Substitutions in a nanobody modelled against an archaeal thioredoxin

The starting design was a 121-residue nanobody set against the loops and helices around the active site of thioredoxin, a small redox protein. Nothing was tested in an assay, so all structures and effects on binding are a model's predictions. Residues are numbered sequentially along each chain, without an antibody numbering scheme.

Target sequence: MERLTGADFDGTKLSRDGTLAVTFSAKWCPYCRDFMAKFKTAELSVEKAMGDVTDEESALWDDFKLEVVPTLVLFRDGEAVWRRDGARHVGLNGADIDALRAAL

Starting nanobody: QVQLQESGGGLVQAGGSLRLSCAASGRTDIIERMGWFRQAPGTEREFVAAILWSSGSAYYADSVKGRFTISIDKAKNTVYLQMNSLKPEDTAVYYCAAQDRRLPSMRLHYWGQGTQVTVSS

Computed backbone of the complex, before any changes:
């Protein structure tokens, strides 16, 4: 699974064409670790990537107004077109992947 | 609201050990998570370890797993980082940080000023 950082974005614009499902995730977040395990194995018709926000100073925190991770975002031709924020103390789960699938 | 003070840094030879301490003061009743980060000159700050205040569950970066141990003494409001089998690559300023459970963001809200660890070959 590809790892993206702030260098891959200009504000909220992803520097690539096509459709990409990105989970913003931090290594210090236990809910991220649990969700990433599900996300990596999920069968999706689109490419998947990890937006790495382990660095507290990453511009991605402010640019995407991230308050809770994991946060799942669907990009089409570099534009964020769908988003699901994790809930505090819960994160994301399989139902959120199902919701992503429905948005494809 | 929370003040964090790191201590225990210094100069050590490769293969050696150090124990860092992070004493929390002020509104310590609001701490949800504490962690250690490090930054070498010319690099991005990187995650080292974190511990959940209530459960004591610990998480480590791959680069330090098996060598570093994070622990907590709730009675002293202090978090420790035991660093064993130190390598020159571990040379950095080490920062302690804490998450406020009351705030909506999961970002670390309070940071210490850092303590220098230098590992000579």
């Amino acid at each position: 699974m590809e790892r993206l950082t702030g260098a891959d974005f200009d504000g909220t614009k992803l520097s690539r064409d096509g459709t990409l499902a990105v989970t913003f995730s931090a290594k210090w977040c236990p809910y991220c670790r649990d969700f990433m395990a599900k996300f990596k194995t999920a069968e999706l018709s689109v490419e998947k990537a990890m937006g790495d926000v382990t660095d507290e100073e990453s511009a991605l925190w402010d640019d995407f107004k991230l308050e809770v991770v994991p946060t799942l975002v669907l990009f089409r031709d570099g534009e964020a077109v769908w988003r699901r924020d994790g809930a505090r103390h819960v994160g994301l789960n399989g139902a959120d992947i199902d919701a992503l699938r429905a948005a494809l | 609201q929370v003040q964090l003070q790191e201590s225990g840094g210094g100069l050590v030879q490769a293969g050696g050990s150090l124990r860092l301490s992070c004493a929390a003061s002020g509104r310590t009743d609001i701490i949800e998570r504490m962690g250690w980060f490090r930054q070498a000159p010319g690099t991005e700050r990187e995650f080292v370890a974190a511990i959940l205040w209530s459960s004591g569950s610990a998480y480590y970066a791959d680069s330090v797993k098996g060598r570093f141990t994070i622990s907590i003494d709730k009675a002293k409001n202090t978090v420790y980082l035991q660093m064993n089998s130190l390598k020159p690559e571990d040379t950095a300023v080490y920062y302690c940080a804490a998450q406020d459970r009351r705030l909506p963001s999961m970002r670390l809200h309070y940071w210490g000023q850092g303590t220098q660890v230098t590992v000579s070959s």

The binder's Arg33, Phe37, Phe47 and Met106 gathered around the target's Trp28. In the binder's CDR3 loop, Met106 also lay against target Val68, Val69 and Arg88, while Arg107 formed a salt bridge with target Asp62. From CDR1, Glu32 paired with target Arg88 and His89. Each mutant was built on the best design so far, called the template. All substitutions were in the binder.

Tyr59Trp + Leu103Ile was predicted to be tolerated, scoring about level with the template. In CDR2, Tyr59 had rested on the target's Pro30 and Arg33, whereas tryptophan lay on Trp28 and Pro30 and hydrogen-bonded to the backbone of Lys27 and Trp28. In CDR3, position 103 lost its backbone hydrogen bond to target Arg88. Gains and losses may have cancelled, and the template stayed.

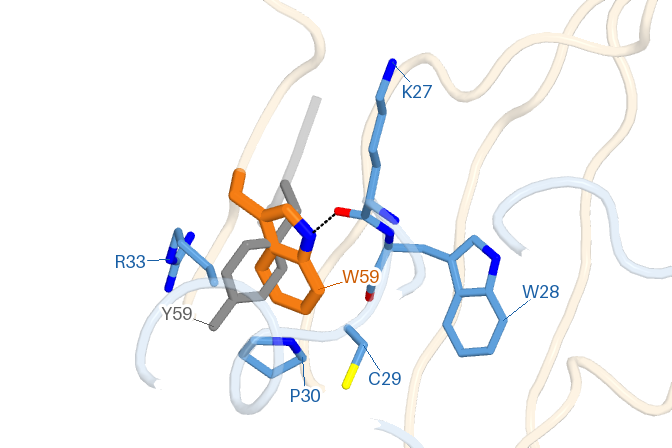
Tyr59Trp beside target Lys27, Trp28, Pro30 and Arg33, with the old side chain in gray, the new in orange and target residues in blue. These views use one predicted model apiece and draw its polar contacts as dashes; some don't hold up in repeat predictions, and the text doesn't count them.

Leu103Val + Arg107Thr scored below the template and could not be placed reliably on the target. Arg107 had reached the target's Glu56, Trp61 and Asp62. Threonine is too short and lacks the charge to reproduce those contacts, a plausible cause, although the change at 103 was not tested separately.

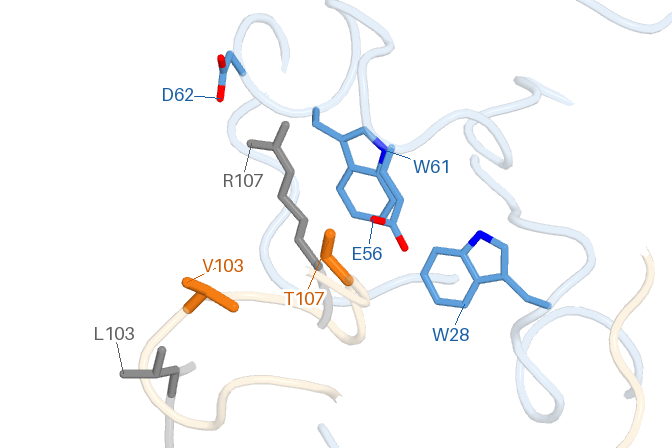
Arg107Thr and Leu103Val with target Trp28, Glu56, Trp61 and Asp62.

Glu32Asp + Gln99Ile was predicted to be damaging, and its placement was uncertain. Aspartate keeps the charge of Glu32 but is one carbon shorter, so it may have fallen short of target Arg88 and His89. Gln99, in CDR3, had only grazed Arg88, yet its replacement could also have contributed.

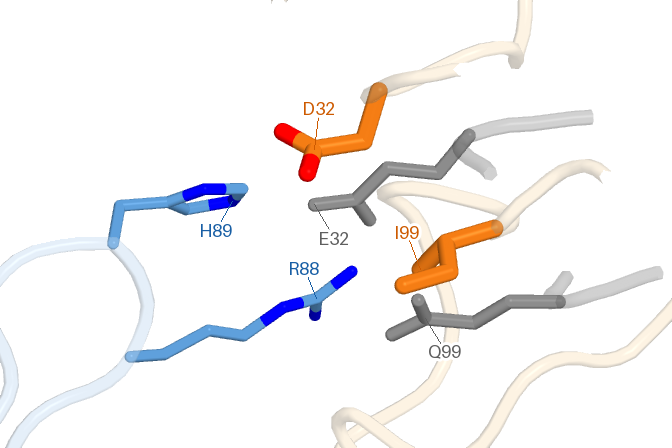
Glu32Asp and Gln99Ile near target Arg88 and His89.

Arg102Asp was predicted to be advantageous and became the template. Neither residue at this CDR3 position held a steady contact with the target. Elsewhere, binder Arg45 gained packing on target Glu57 and Tyr59 left target Pro30. Reversing the charge might have eased the loop's approach to the basic Arg88, but direct contacts did not explain the gain.

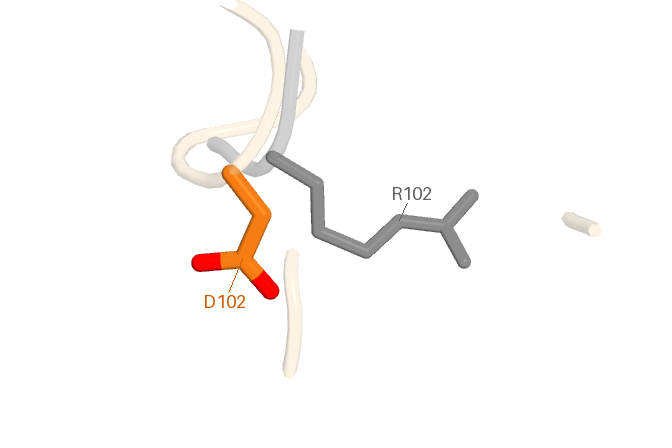
Arg102Asp, with no target residue close enough to be drawn.

Gln99Leu scored below the new template. Both side chains merely brushed target Arg88, while contacts shifted elsewhere: the binder's Arg33 left target Trp28 and Phe37 moved onto it. The polar glutamine may have helped shape CDR3 in a way that a hydrophobic residue could not.

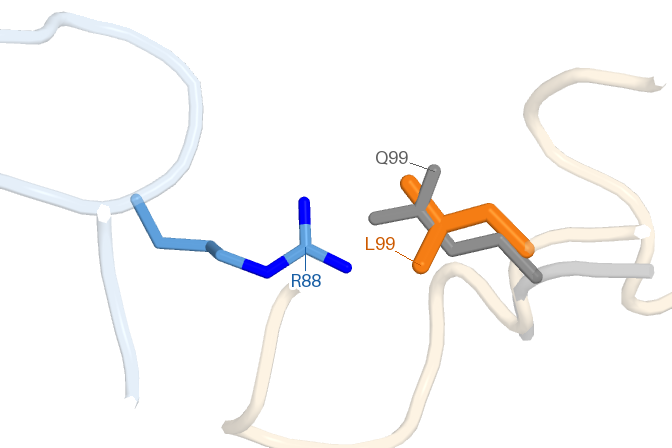
Gln99Leu beside target Arg88.

Tyr59Pro + Leu108Glu scored above the template, and both substitutions were carried forward. Proline touched only target Pro30, where tyrosine had lain on Trp28 and Arg33. In CDR3, Leu108 had packed against target Glu56 and bonded to it through the backbone, but glutamate made no steady contact. Meanwhile binder Phe37, Phe47 and Leu52 gained packing on target Trp28, Lys27 and Tyr31, respectively. The binder seemed to have resettled, though this mutant alone could not show which substitution helped.

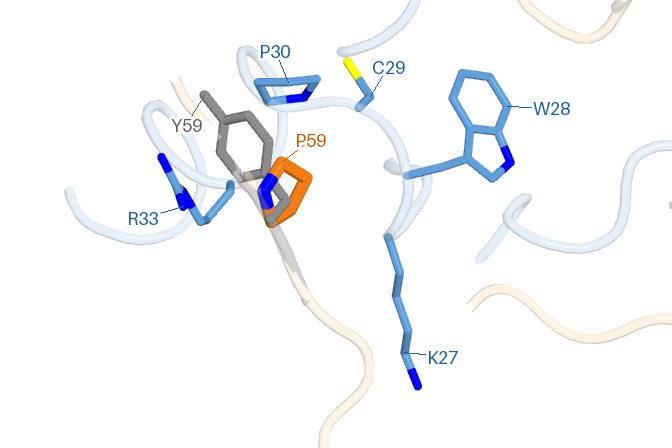
Tyr59Pro near target Lys27, Trp28, Pro30 and Arg33, with the old binder laid onto the new pose.

Leu52Lys + Ala58Thr, both in CDR2, was predicted to be severely damaging, leaving no dependable binding geometry. Leu52 had covered target Pro30 and Tyr31, and the backbone of Ala58 had bonded to the target's Arg33. Lysine brought charge to a nonpolar patch and threonine added a branched side chain, so either might have been responsible.

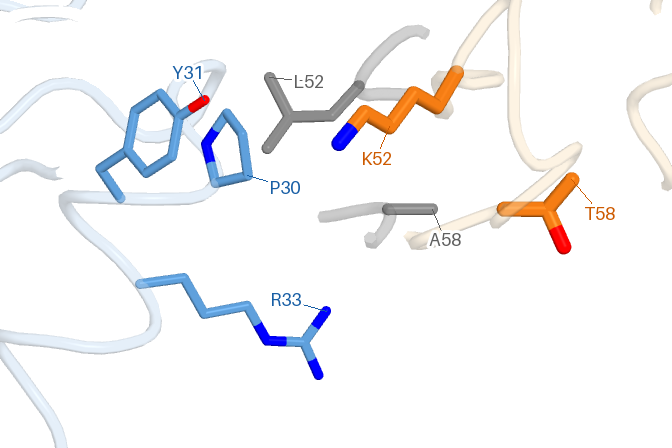
Leu52Lys and Ala58Thr with target Pro30, Tyr31 and Arg33.

Leu52Phe + Ser105Arg scored far below the template, again without a trustworthy placement. Phenylalanine kept position 52 hydrophobic but enlarged it. Ser105, in CDR3, had sat just within reach of target Trp61, Leu66, Glu67 and Arg88, where a long arginine might not fit. Crowding at either site was possible.

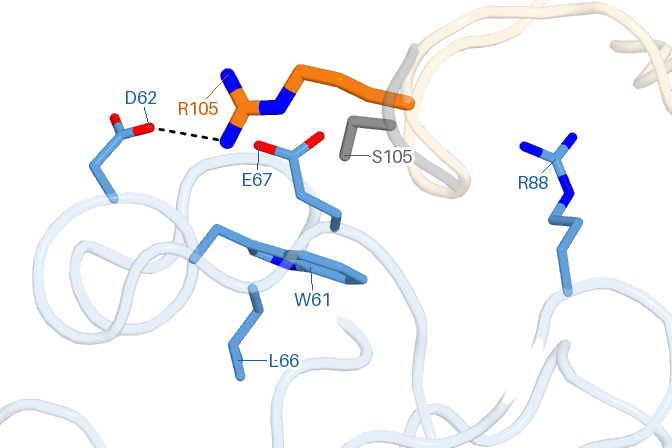
Ser105Arg among target Trp61, Asp62, Leu66, Glu67 and Arg88.

Ser105Thr by itself was predicted to be damaging. Threonine packed against target Glu67, which serine had only skimmed, and binder Trp111 gained contacts with target Glu56, but Leu52 lost target Tyr31. Even one extra methyl group may have displaced the loop.

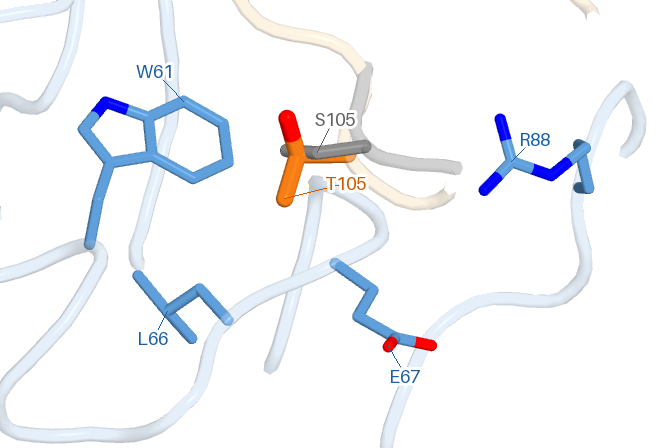
Ser105Thr beside target Trp61, Leu66, Glu67 and Arg88.

With Ala50Phe, the design scored below the template. Both residues at this CDR2 position lay against target Trp28, so the large ring found no new partner. Alanine probably suited the site because it left room for the tryptophan.

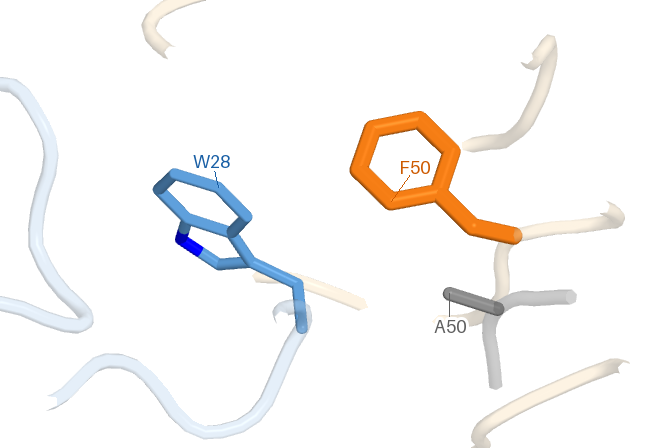
Ala50Phe against target Trp28.

Pro59Tyr + Leu103Arg was predicted to be advantageous and became the template. Where proline had reached only target Pro30, the restored tyrosine spread across Trp28, Pro30 and Arg33 and hydrogen-bonded to the Trp28 backbone. Arg103 kept the backbone bond to target Arg88 that leucine had made. Binder Tyr60 and Arg101 gained backbone bonds to target Arg33 and His89, respectively, and Met106 reached target Cys29, although Leu52 lost its packing. The broad, polar-tipped ring appeared to suit this surface, but the credit could not be divided between the substitutions.

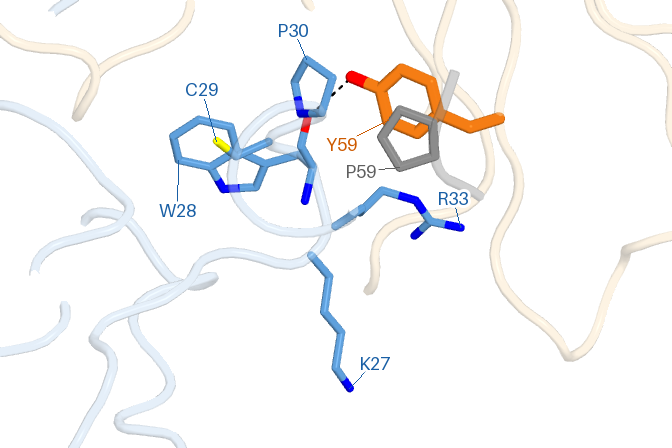
Pro59Tyr with target Lys27, Trp28, Cys29, Pro30 and Arg33.

On this template, Ser105Thr scored below its parent. Serine already packed on target Glu67, and threonine kept that contact while adding a hydrogen bond to the Glu67 backbone. The extra bond brought no benefit, again suggesting that the loop preferred the smaller residue.

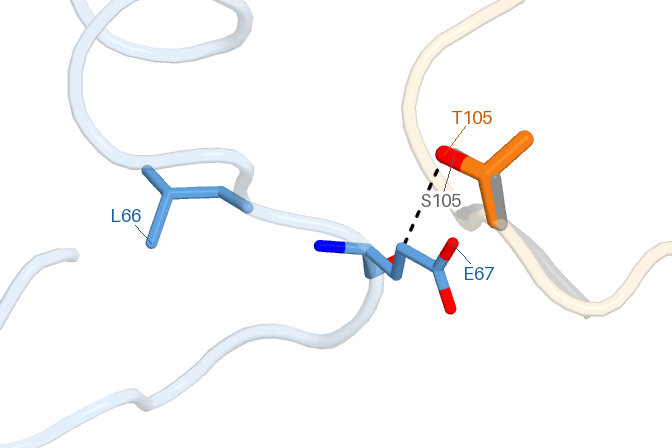
Ser105Thr beside target Leu66 and Glu67.

Ser105Thr + Glu108Leu was predicted to be strongly damaging. Threonine stayed on target Glu67, and leucine regained packing and a backbone bond with target Glu56, which glutamate had scarcely reached. Binder Arg33 and Arg45 formed salt bridges with target Glu56 and Glu57, but Phe37 left target Trp28, Phe47 left Lys27, and Glu32 lost its hydrogen bond to His89. The shift toward the acidic loop apparently cost more than it returned.

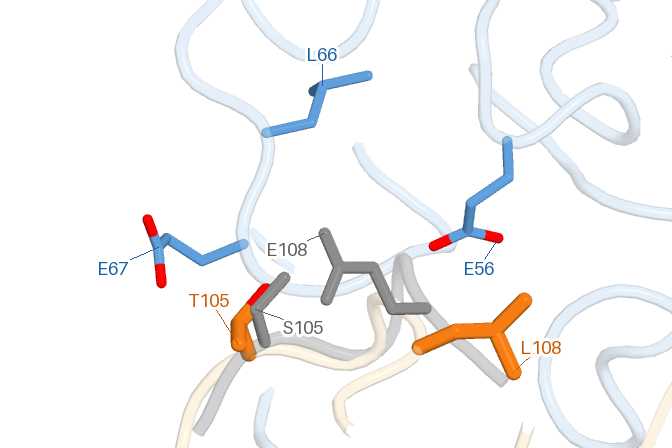
Ser105Thr and Glu108Leu with target Glu56, Leu66 and Glu67.

Gln99Leu + Glu108Leu scored far below the template. Position 99 exchanged a glancing contact with target Trp28 for one with Arg88. Leu108 now lay on Trp28, while its neighbour His109 lost both its packing there and its backbone bond to target Glu56. Leucine may have competed with the histidine for that surface.

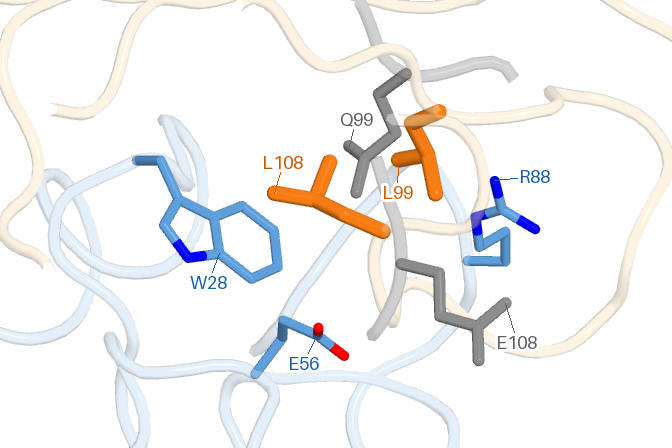
Glu108Leu and Gln99Leu near target Trp28, Glu56 and Arg88.

Glu108Leu alone was predicted to be highly damaging, which isolated the value of the glutamate. Leucine engaged target Glu56 more closely, yet binder His109 came off target Trp28, Tyr59 off Arg33, and Ser105 off Glu67. One inference is that glutamate, comfortable in water and repelled by Glu56, kept out of the way and let the rest of the binder settle.

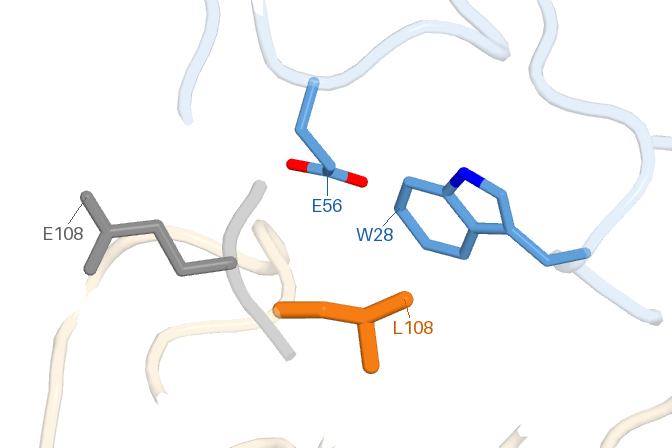
Glu108Leu beside target Trp28 and Glu56.

Arg101Lys + Glu108Leu scored far below the template. Lysine preserved the charge at CDR3 position 101 but lost the backbone bond to target His89 and only grazed Arg88. Leu108 lay on target Trp28, which the binder's Arg33 left. Since Glu108Leu was so costly alone, the part played by lysine remained unclear.

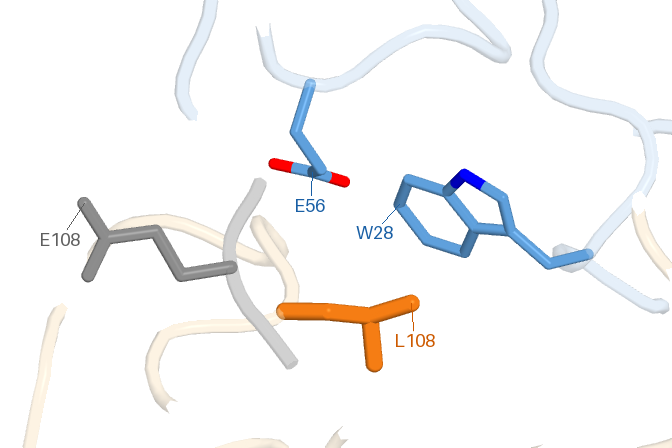
Glu108Leu with target Trp28 and Glu56.

For Gln99Leu + Arg101Lys, the predicted damage was large. Both new residues made only marginal contact with target Arg88. The bond from position 101 to target His89 disappeared, as did the packing of Ser105 on target Glu67, although Tyr59 gained target Cys29. Two changes so close together may have reshaped CDR3, but lysine was never tested alone.

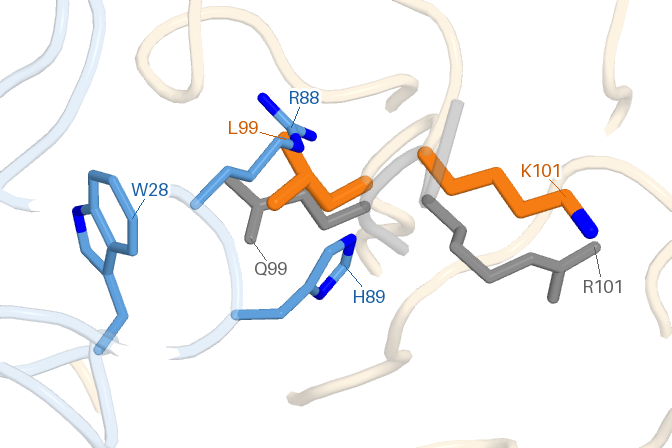
Arg101Lys and Gln99Leu near target Trp28, Arg88 and His89.

The best design overall was therefore the template produced by Pro59Tyr + Leu103Arg. With tyrosine restored, it differed from the start by Arg102Asp + Leu103Arg + Leu108Glu. It scored far above the starting design, and its interface was predicted with confidence.

Final nanobody: QVQLQESGGGLVQAGGSLRLSCAASGRTDIIERMGWFRQAPGTEREFVAAILWSSGSAYYADSVKGRFTISIDKAKNTVYLQMNSLKPEDTAVYYCAAQDRDRPSMREHYWGQGTQVTVSS

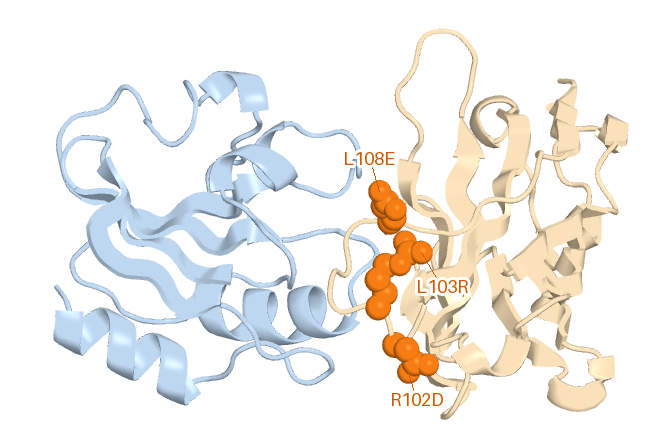
The whole final complex, with the target in pale blue, the binder in pale orange and the side chains that differ from the start as orange spheres.

For this target, the predictions favored enclosing Trp28 with aromatic and long side chains, supplied by binder Arg33, Phe37, Phe47, Tyr59, Met106 and His109, while keeping position 50 small. Met106 also covered target Cys29, Val68 and Val69. The target's Arg88 and His89 were met by a full-length acid at binder position 32 and by backbone hydrogen bonds from positions 100, 101, 103 and 104. On the acidic side, a long, basic Arg107 spanned target Glu56, Trp61 and Asp62, with His109 and Trp111 also bonding to Glu56.

The predictions further favored polar residues that touched the target little: Gln99, Asp102 and especially Glu108. They argued against leucine at 99 or 108, a bulky ring at 50, and anything larger than serine at 105. Shortening 32 or 107 and replacing Leu52 or Arg101 also fared poorly, though only in paired substitutions. An extra contact at the substituted position was often a poor guide, and the fit of the whole binder appeared to matter more.